# A nanobody against ClpP, mutation by mutation

The starting design is a 120-residue nanobody that sits across helices, strands and loops of a bacterial ATP-dependent Clp protease proteolytic subunit (ClpP). All structures and binding changes here are computed, and none has been confirmed by measurement.

Target sequence: MKKRLILFTVCLLLFFGCDKTKMPYGVGVKNGVGSFVFKGTIASTYIPDALKYFSKNNIRQVVIEVHSPGGSLFEVWRIISLLESYDNEIKYQTRALGLAGSGGFMVFLAGDERLVSRHASFMWHNTKGYGIDEEANKMFDDRSNAYIASRTDMTIDQVREKIKNGEKDWYFGAKEAIALGIAHGYIE

Starting design: QVQLVESGGGLVQAGGSLRLSCAASGSTSGIHRMGWYRQAPGKQRELVAAITSDDSTYYGDFVKGRFTISRGNAKNTVYLQMNSLSVEDTAVYYCAAERRKSWFDIEEYWGQGTQVTVSS

Backbone model:
């Protein structure tokens, strides 16, 4: 009885097309692996739809390319929060082929597995003021630097030293990324 | 499984040298990074030096050229040559290895640690 009811329900949903899930902009699926790309300024506009699509289509592995100089810190945190909301069912592989800078670097670090091209570049720095007072900027920088440390083999003090406590932008390549636990290997 | 065995720690006077070694055994294929970490009492564990499978090296900024990480001929042993030691280098030193088997199968292994004590 239950077996036949379940089969009938599944067939009915499939036959009558009651769930027409449209593939969101920039989303791909190949061999059961989902994909999307952050290209240019980081934005979260279509991320909820992409993640919902993957969940509904039983896509449990997602590849995210990050090719970005960054964006709004708040958009970056929203993206990280959205990715984490699916952690119990989706695993993320992030890839850097060109540049993962600033907020792009933070999104790259959100991957459960993180791969780099031999030609990839990374950049990290503290925020600079945008009309937000110095205490607020310090709080945001402390949180961001703690996040970087939590995802890598660096302590927060080592992260701060790389950027000279906010005095410098830190640019680095694929070899250093692997050595510091930022990346887990090269893209094959 | 990978086992890591450290040796070479001990007591040394300031300005002195020590050489740590870490031997990896077991299923060592797929190790893409090995490194040395240290932890002093009341402090966070911090990266001292790392070496990748392509022999690229990294050092924590506090090293300031005093330490050198290297790989032995068999490639499953790493060394940390520590020169010009100061009291601030006193810590337990851990060897660690990271192995990537396949997609999302990343394993991290740690040694038991070896004590380095630098007296003034």
């Amino acid at each position: 009885m239950k077996k036949r009811l379940i089969l009938f329900t599944v067939c009915l949903l499939l036959f009558f097309g009651c769930d027409k899930t449209k593939m969101p902009y920039g989303v791909g699926v190949k061999n059961g692996v989902g994909s999307f790309v952050f290209k240019g300024t980081i934005a979260s506009t279509y991320i909820p739809d992409a993640l919902k699509y993957f969940s509904k289509n039983n896509i449990r592995q997602v590849v995210i390319e990050v090719h970005s100089p960054g964006g709004s810190l708040f958009e970056v945190w929203r993206i990280i929060s959205l990715l984490e909301s699916y952690d119990n069912e989706i695993k993320y592989q992030t890839r850097a082929l060109g540049l993962a800078g600033s907020g792009g670097f933070m999104v790259f670090l959100a991957g459960d597995e993180r791969l780099v091209s031999r030609h990839a570049s990374f950049m990290w720095h503290n925020t600079k003021g945008y009309g937000i007072d110095e205490e607020a900027n310090k709080m945001f920088d402390d949180r961001s630097n703690a996040y970087i440390a939590s995802r890598t083999d660096m302590t927060i003090d080592q992260v701060r030293e790389k950027i000279k406590n906010g005095e410098k932008d830190w640019y680095f390549g694929a070899k250093e990324a692997i050595a510091l636990g930022i990346a887990h290997g090269y893209i094959e | 499984q990978v086992q890591l065995v450290e040796s070479g720690g001990g007591l040394v006077q300031a300005g002195g040298s020590l050489r740590l070694s870490c031997a990896a055994s077991g299923s060592t294929s797929g190790i893409h990074r090995m490194g040395w970490y240290r932890q002093a009492p009341g402090k966070q564990r911090e990266l001292v030096a790392a070496i990748t499978s392509d022999d690229s090296t990294y050092y924590g900024d506090f090293v300031k050229g005093r330490f050198t990480i290297s790989r032995g001929n068999a490639k499953n042993t790493v060394y940390l040559q520590m020169n010009s030691l100061s009291v601030e280098d006193t810590a337990v030193y851990y060897c660690a290895a990271e192995r990537r088997k396949s997609w999302f199968d990343i394993e991290e292994y740690w040694g038991q640690g070896t004590q380095v004590t630098v007296s003034s």

Numbering is sequential along each chain and follows no antibody scheme. The nanobody's CDR3 loop lays Trp103 and Phe104 against the target's strands, while Arg100 forms a salt bridge with target Glu113. In CDR1, His32 meets target His184, and Arg33 pairs with target Asp153. CDR2 rests on the target helix spanning Lys175 to Leu180, and framework residues add further contacts.

Each round mutates the working design, meaning the best one so far.

## Round 1: F104L

In CDR3, Phe104 lies against target Gln61, Lys91, Tyr92, Gln93, Asp112 and Glu113, and its backbone hydrogen-bonds to Glu113. Under F104L, interaction with the target is predicted to be disfavoured, so Phe104 stays.

The variant has no reliable pose. Leucine is still hydrophobic, but probably cannot cover this patch as a broad, flat ring does.

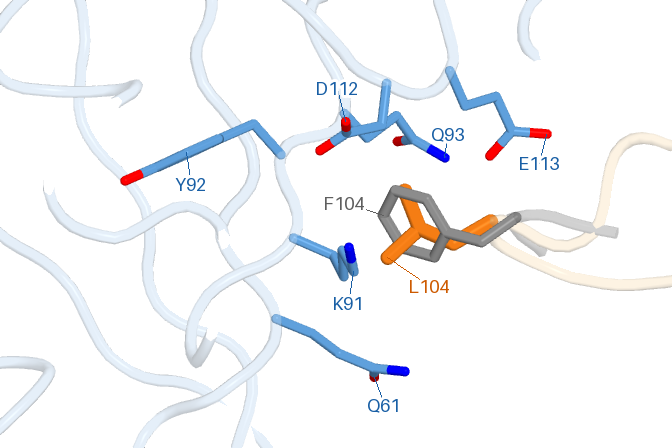
F104L is shown with the old side chain gray, the new one orange, and target Gln61, Lys91, Tyr92, Gln93, Asp112 and Glu113 blue. Each close-up shows one of several predicted models, with close polar atoms joined by dashes; the text follows the consensus of the predictions, so the two can differ.

## Round 2: I106Q

Ile106, also in CDR3, rests on target Glu113 and His184. The short version for I106Q: much worse predicted binding. Isoleucine is kept.

Glutamine's contacts cannot be assigned with confidence. Its amide may be giving up water in a spot better suited to a nonpolar side chain.

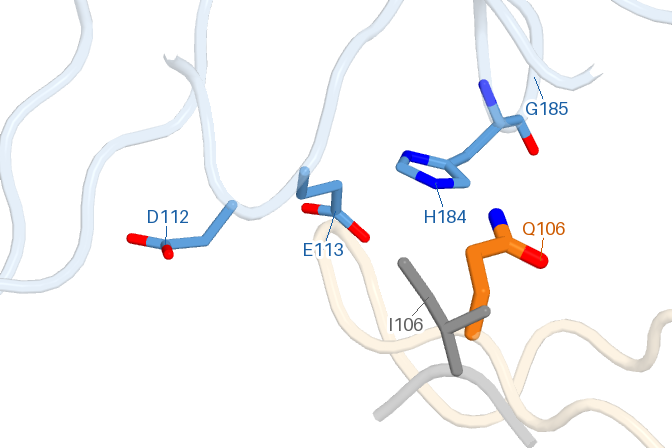
I106Q is laid onto the earlier pose beside target Asp112, Glu113 and His184.

## Round 3: H32Y

His32 in CDR1 leans on target His184 and hydrogen-bonds to its backbone. Set against the working design, H32Y is computed to bind better, and it is carried forward.

Tyr32 gives up the hydrogen bond but reaches target Ile178 as well as His184, so broader packing plausibly explains the gain. Nearby, binder Arg33 moves its hydrogen bond from the backbone of target Ile178 to that of Ala179, and binder Glu98 comes close to the similarly charged target Asp153.

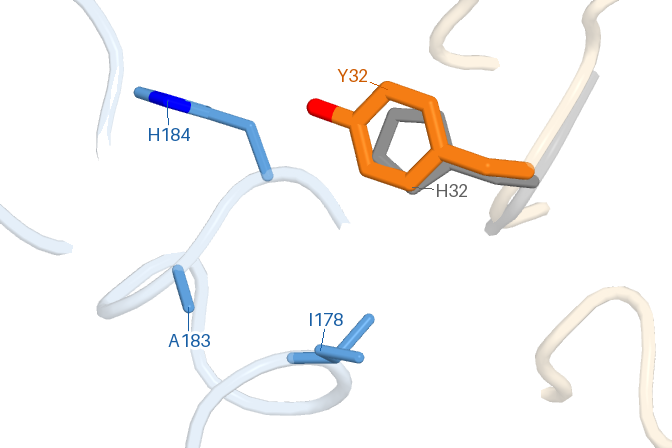
H32Y is shown with target Ile178, Ala183 and His184.

## Round 4: Y58K

Tyr58 in CDR2 hydrogen-bonds to target Lys162 and lies over Glu176, Ala179 and Leu180. Y58K is predicted to make binding far weaker, and it is dropped.

No trustworthy pose emerges. Lysine removes the ring and would put a positive charge near target Lys162, and either could be costly.

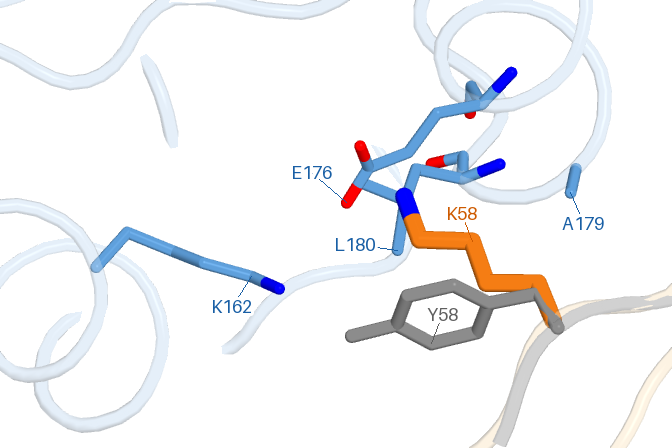
Y58K is overlaid on the earlier pose with target Lys162, Glu176, Ala179 and Leu180.

## Round 5: W103N

Trp103 in CDR3 covers target Val33, Val63 and Gln93. Next to the working design, the W103N variant is expected to bind far worse, so tryptophan remains.

Asn103 only grazes target Gln61 and Glu113. Binder Phe104 trades its packing on target Asp112 and Glu113 for Val62 and Val63, and binder Ser56 loses target Lys175. A small amide seems unable to cover the valines, and the neighbouring ring appears to slide toward the vacancy.

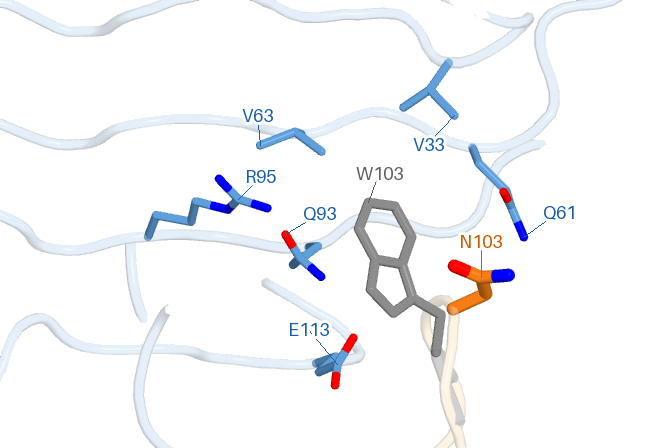
W103N is shown among target Val33, Gln61, Val63, Gln93 and Glu113.

## Round 6: R33H

Arg33 in CDR1 forms a salt bridge with target Asp153, touches Ala179 and hydrogen-bonds to that alanine's backbone. In a word, the prediction for R33H is worse, and by a wide margin. Arg33 stays.

The variant's placement is uncertain. Histidine is shorter and mostly neutral, so it probably cannot maintain the charge pair.

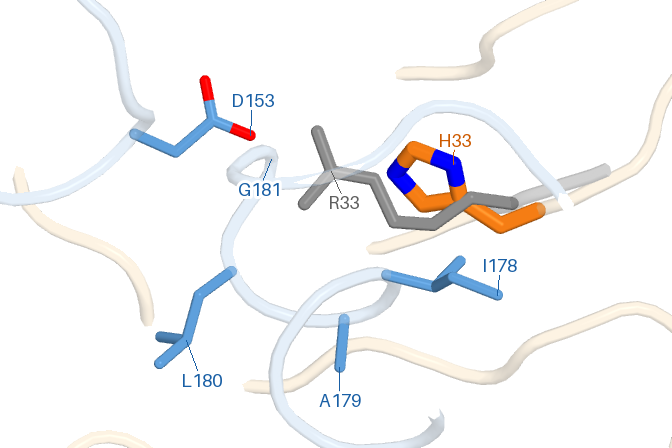
R33H is laid onto the earlier pose near target Asp153, Ile178 and Ala179.

## Round 7: Y58S

Binder Tyr58 still hydrogen-bonds to target Lys162 and covers Glu176, Ala179 and Leu180. Under Y58S, the modelled interaction is strongly disfavoured, and the working design is unchanged.

There is no dependable pose to inspect. Serine adds no charge, which suggests that losing the ring is damaging even without lysine's possible repulsion.

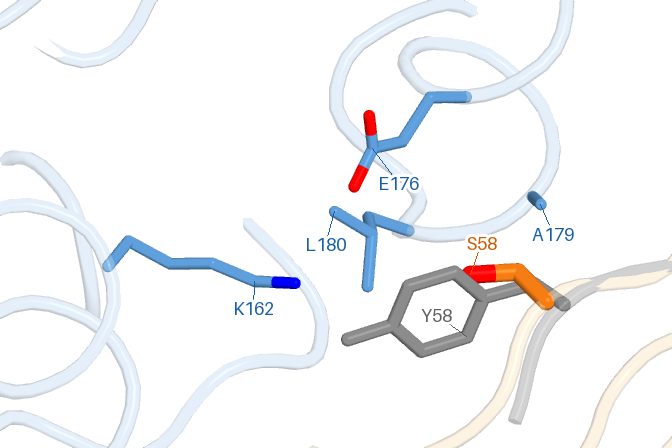
Y58S is shown with target Lys162, Glu176, Ala179 and Leu180.

## Round 8: I106T

Ile106 in CDR3 sits against target Glu113 and His184. The short version for I106T: binding is expected to be far worse, so it is set aside.

The new contacts are unresolved. Threonine keeps isoleucine's branching but is smaller and more polar. Taken with glutamine, it points to a need for nonpolar bulk here.

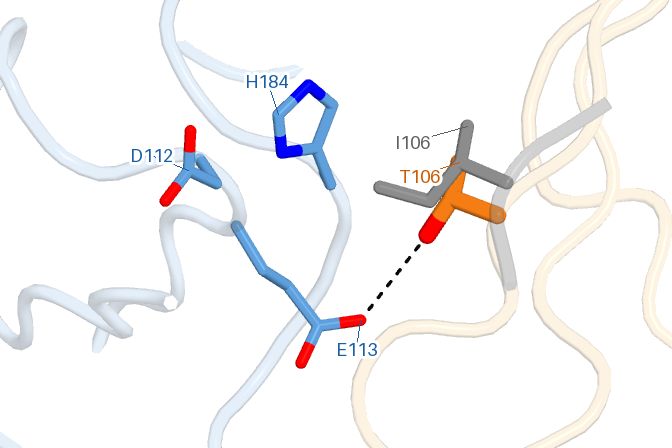
I106T is shown beside target Asp112, Glu113 and His184.

## Round 9: D54N

In the working design, Asp54 of CDR2 hydrogen-bonds to target Tyr186. Compared with that design, D54N is computed to bind far worse, and aspartate is retained.

The variant cannot be placed confidently. Asparagine has nearly the same shape, so the charge probably matters. A carboxylate is a stronger hydrogen-bond acceptor and may also attract nearby target Arg118 and Lys175.

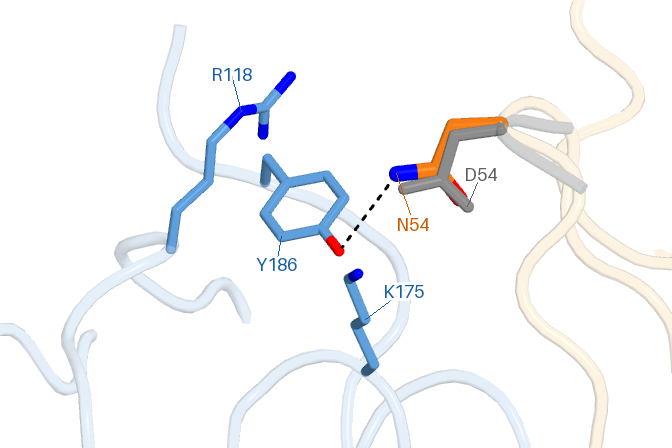
D54N is shown with target Arg118, Lys175 and Tyr186.

## Round 10: S102G

Ser102 in CDR3 only brushes target Glu113. S102G is predicted to make binding stronger, and it joins H32Y in the working design.

Gly102 has equally little contact with Glu113, so contacts do not explain the gain. Glycine may let the loop bend more easily just before binder Trp103 and Phe104.

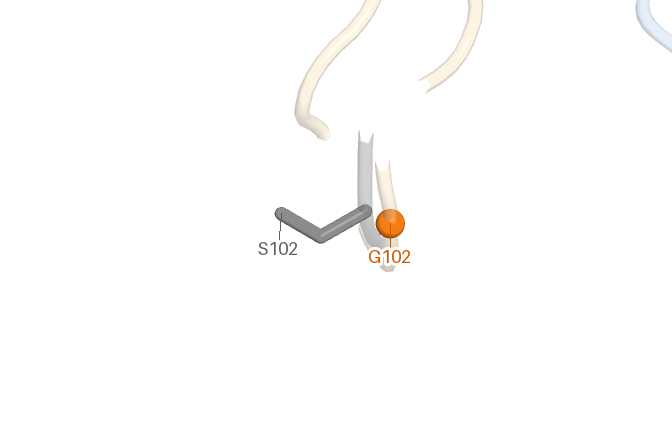
S102G is shown with no target residue close enough to be drawn.

## Round 11: Y58K

With Gly102 in place, binder Tyr58 rests on target Lys162 and Leu180 without its earlier hydrogen bond. Next to this working design, Y58K is modelled as binding far worse, and Tyr58 stays.

Again the pose is uncertain. Since there was no hydrogen bond to lose, the missing ring, perhaps with charge repulsion, is the likelier cause.

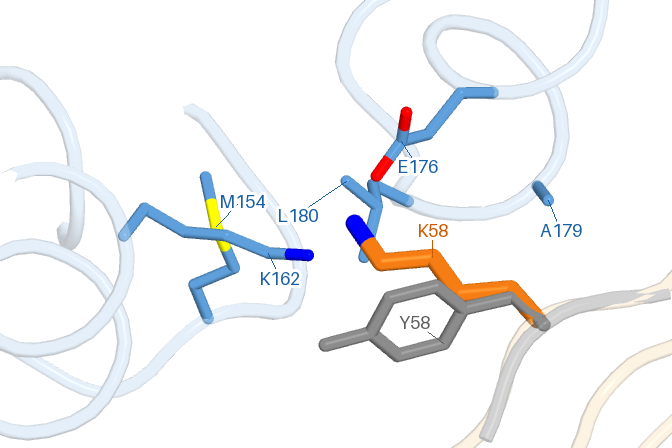
Y58K is superposed on the earlier pose among target Met154, Lys162, Glu176, Ala179 and Leu180.

## Round 12: R33M

Arg33 in CDR1 retains its salt bridge to target Asp153, along with its packing and hydrogen bond at Ala179. Summed up briefly, R33M is far worse by prediction, and it is dropped.

No reliable pose is available. Methionine is long and flexible but has no charge and no side-chain hydrogen-bond donor. Together with histidine, it suggests that arginine's charged tip is what counts.

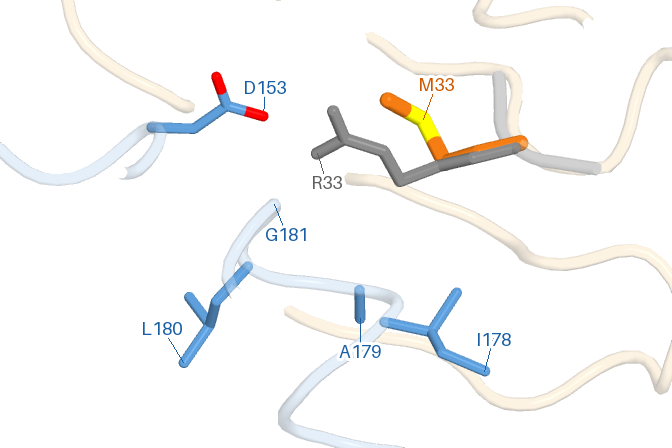
R33M is laid onto the earlier pose beside target Asp153, Ile178 and Ala179.

## Round 13: S56Q

Ser56 in CDR2 touches target Lys175. Under S56Q, interaction is predicted to be disfavoured, so serine is kept.

Gln56 still touches Lys175, while binder Asp54 gains a salt bridge to target Arg118 and binder Tyr58 reaches target Glu176. These contacts do not account for the decline, though restraining a longer side chain may carry a cost.

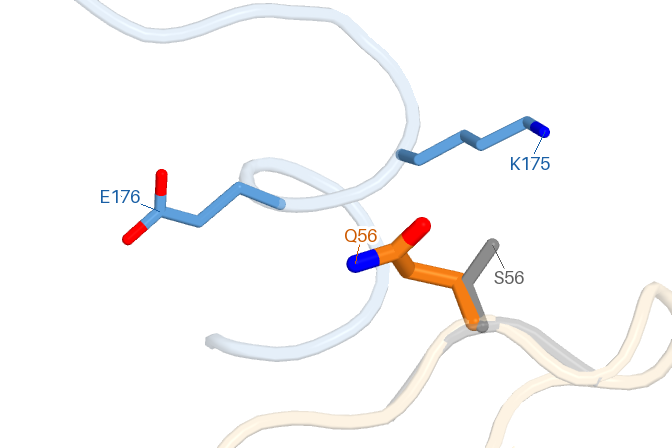
S56Q is shown with target Lys175 and Glu176.

## Round 14: Y58F

Tyr58 in CDR2 lies against target Lys162 and Leu180. Weighed against the working design, Y58F is computed to bind about equally well, and tyrosine stays.

Phe58 covers target Lys162, Glu176, Ala179 and Leu180. Elsewhere, the backbone of binder Leu47 hydrogen-bonds to target Gln158, binder Ala50 meets target Ala179, and binder Asp54 pairs with target Arg118. Read alongside lysine and serine, this suggests that the ring matters and the hydroxyl is dispensable.

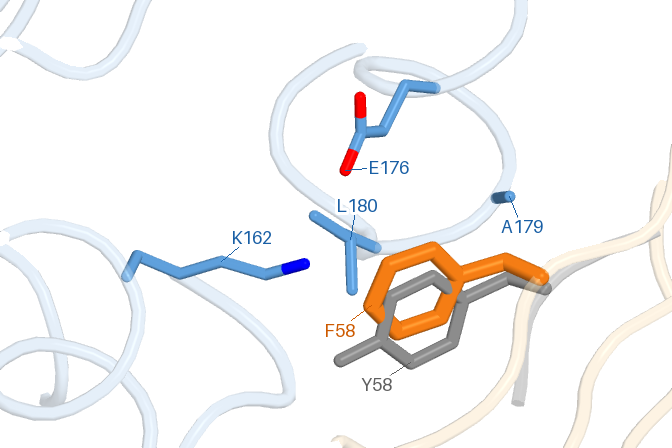
Y58F is shown against target Lys162, Glu176, Ala179 and Leu180.

## Round 15: E98H

Glu98 in CDR3 sits near target Asp153, which is also negative. E98H is expected to make binding stronger, and it enters the working design.

His98 scarcely contacts Asp153, so relief of repulsion is the likely benefit. Binder Glu108 is also no longer close to that aspartate, and the backbone of binder Leu47 gains a hydrogen bond to target Gln158. Packing is lost between binder Asp61 and target Glu161, and between binder Ile106 and target Glu113.

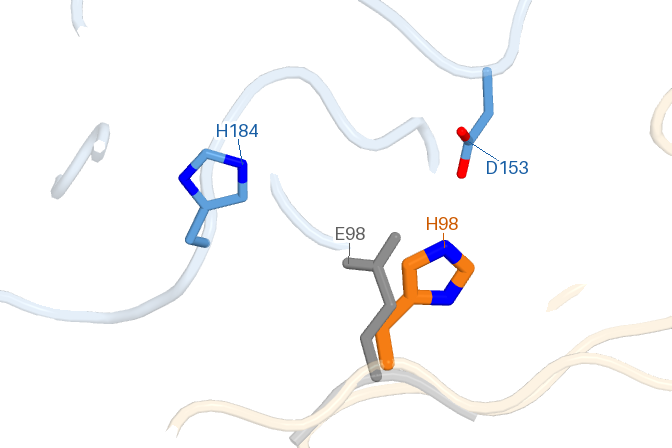
E98H is shown with target Asp153 and His184.

## Round 16: G102K

Gly102 in CDR3 makes only glancing contact with target Glu113. Next to the working design, G102K is predicted to bind about as well, so glycine remains.

Lys102 also just skims Glu113 and forms no salt bridge. That a long side chain does as well weakens the idea that glycine's flexibility explains its advantage over serine, and the cause remains unclear.

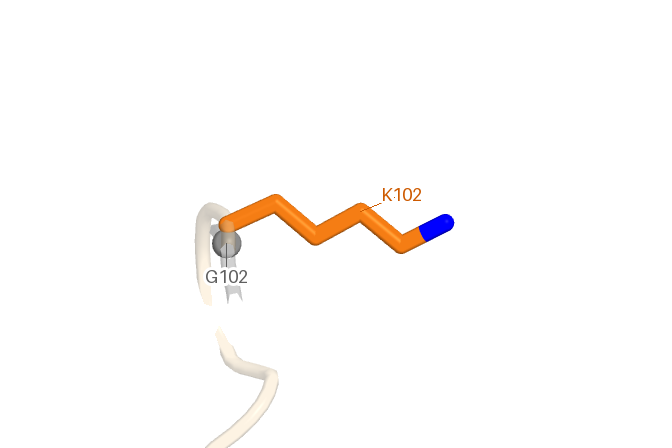
G102K is shown with no target residue near enough to appear.

## Round 17: F104Y

Phe104 in CDR3 contacts target Gln61, Lys91, Tyr92, Gln93, Asp112 and Glu113, with a backbone hydrogen bond to Glu113. In a word, the predicted binding of F104Y is worse, and greatly so. Phenylalanine is kept.

Tyr104 retains the backbone bond and adds a hydrogen bond to the backbone of target Lys91, but no longer packs against Asp112 and Glu113. Accommodating the hydroxyl probably displaces the ring. With the leucine result, this suggests a site closely fitted to phenylalanine.

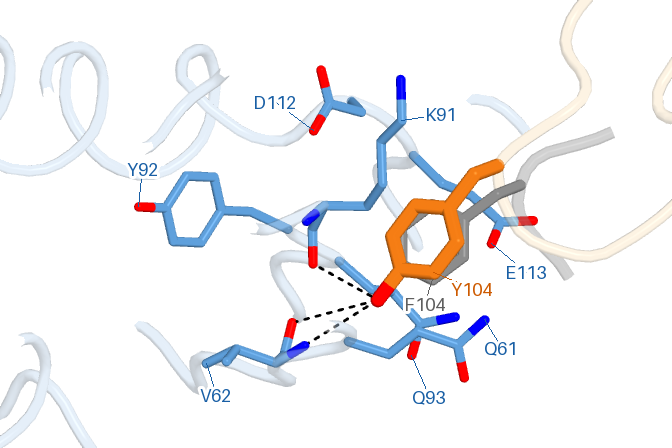
F104Y is shown among target Gln61, Lys91, Tyr92, Gln93, Asp112 and Glu113.

## The final design

The best design in the series is H32Y/E98H/S102G. It is predicted to bind far better than the start, and its interface is modelled with confidence.

Final sequence: QVQLVESGGGLVQAGGSLRLSCAASGSTSGIYRMGWYRQAPGKQRELVAAITSDDSTYYGDFVKGRFTISRGNAKNTVYLQMNSLSVEDTAVYYCAAHRRKGWFDIEEYWGQGTQVTVSS

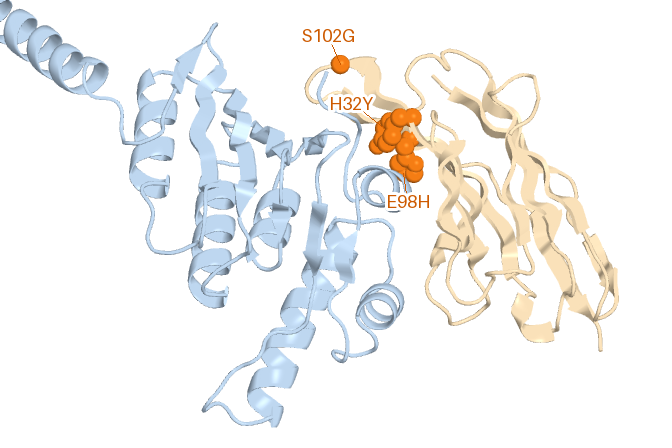
The final complex is shown with the target pale blue, the binder pale orange, and the side chains that differ from the start as orange spheres.

## What this target wants from a binder

In CDR3, the predictions favour hydrophobic side chains of particular shapes: Trp103 over target Val33 and Val63, Phe104 against target Lys91 to Gln93, and Ile106 on target His184. They disfavour polar replacements at 103 and 106, and either leucine or tyrosine at 104.

Along the target's helices, they favour aromatic rings, with tyrosine at binder position 32 and tyrosine or phenylalanine at 58. Lysine and serine at 58 fare badly, and serine is preferred to glutamine at 56.

Among charges, the predictions favour binder Arg33 paired with target Asp153, and a negative Asp54 facing target Tyr186. They argue against neutralising either, and against glutamate at binder position 98, close to target Asp153. Binder position 102 hardly meets the target and accepts either glycine or lysine.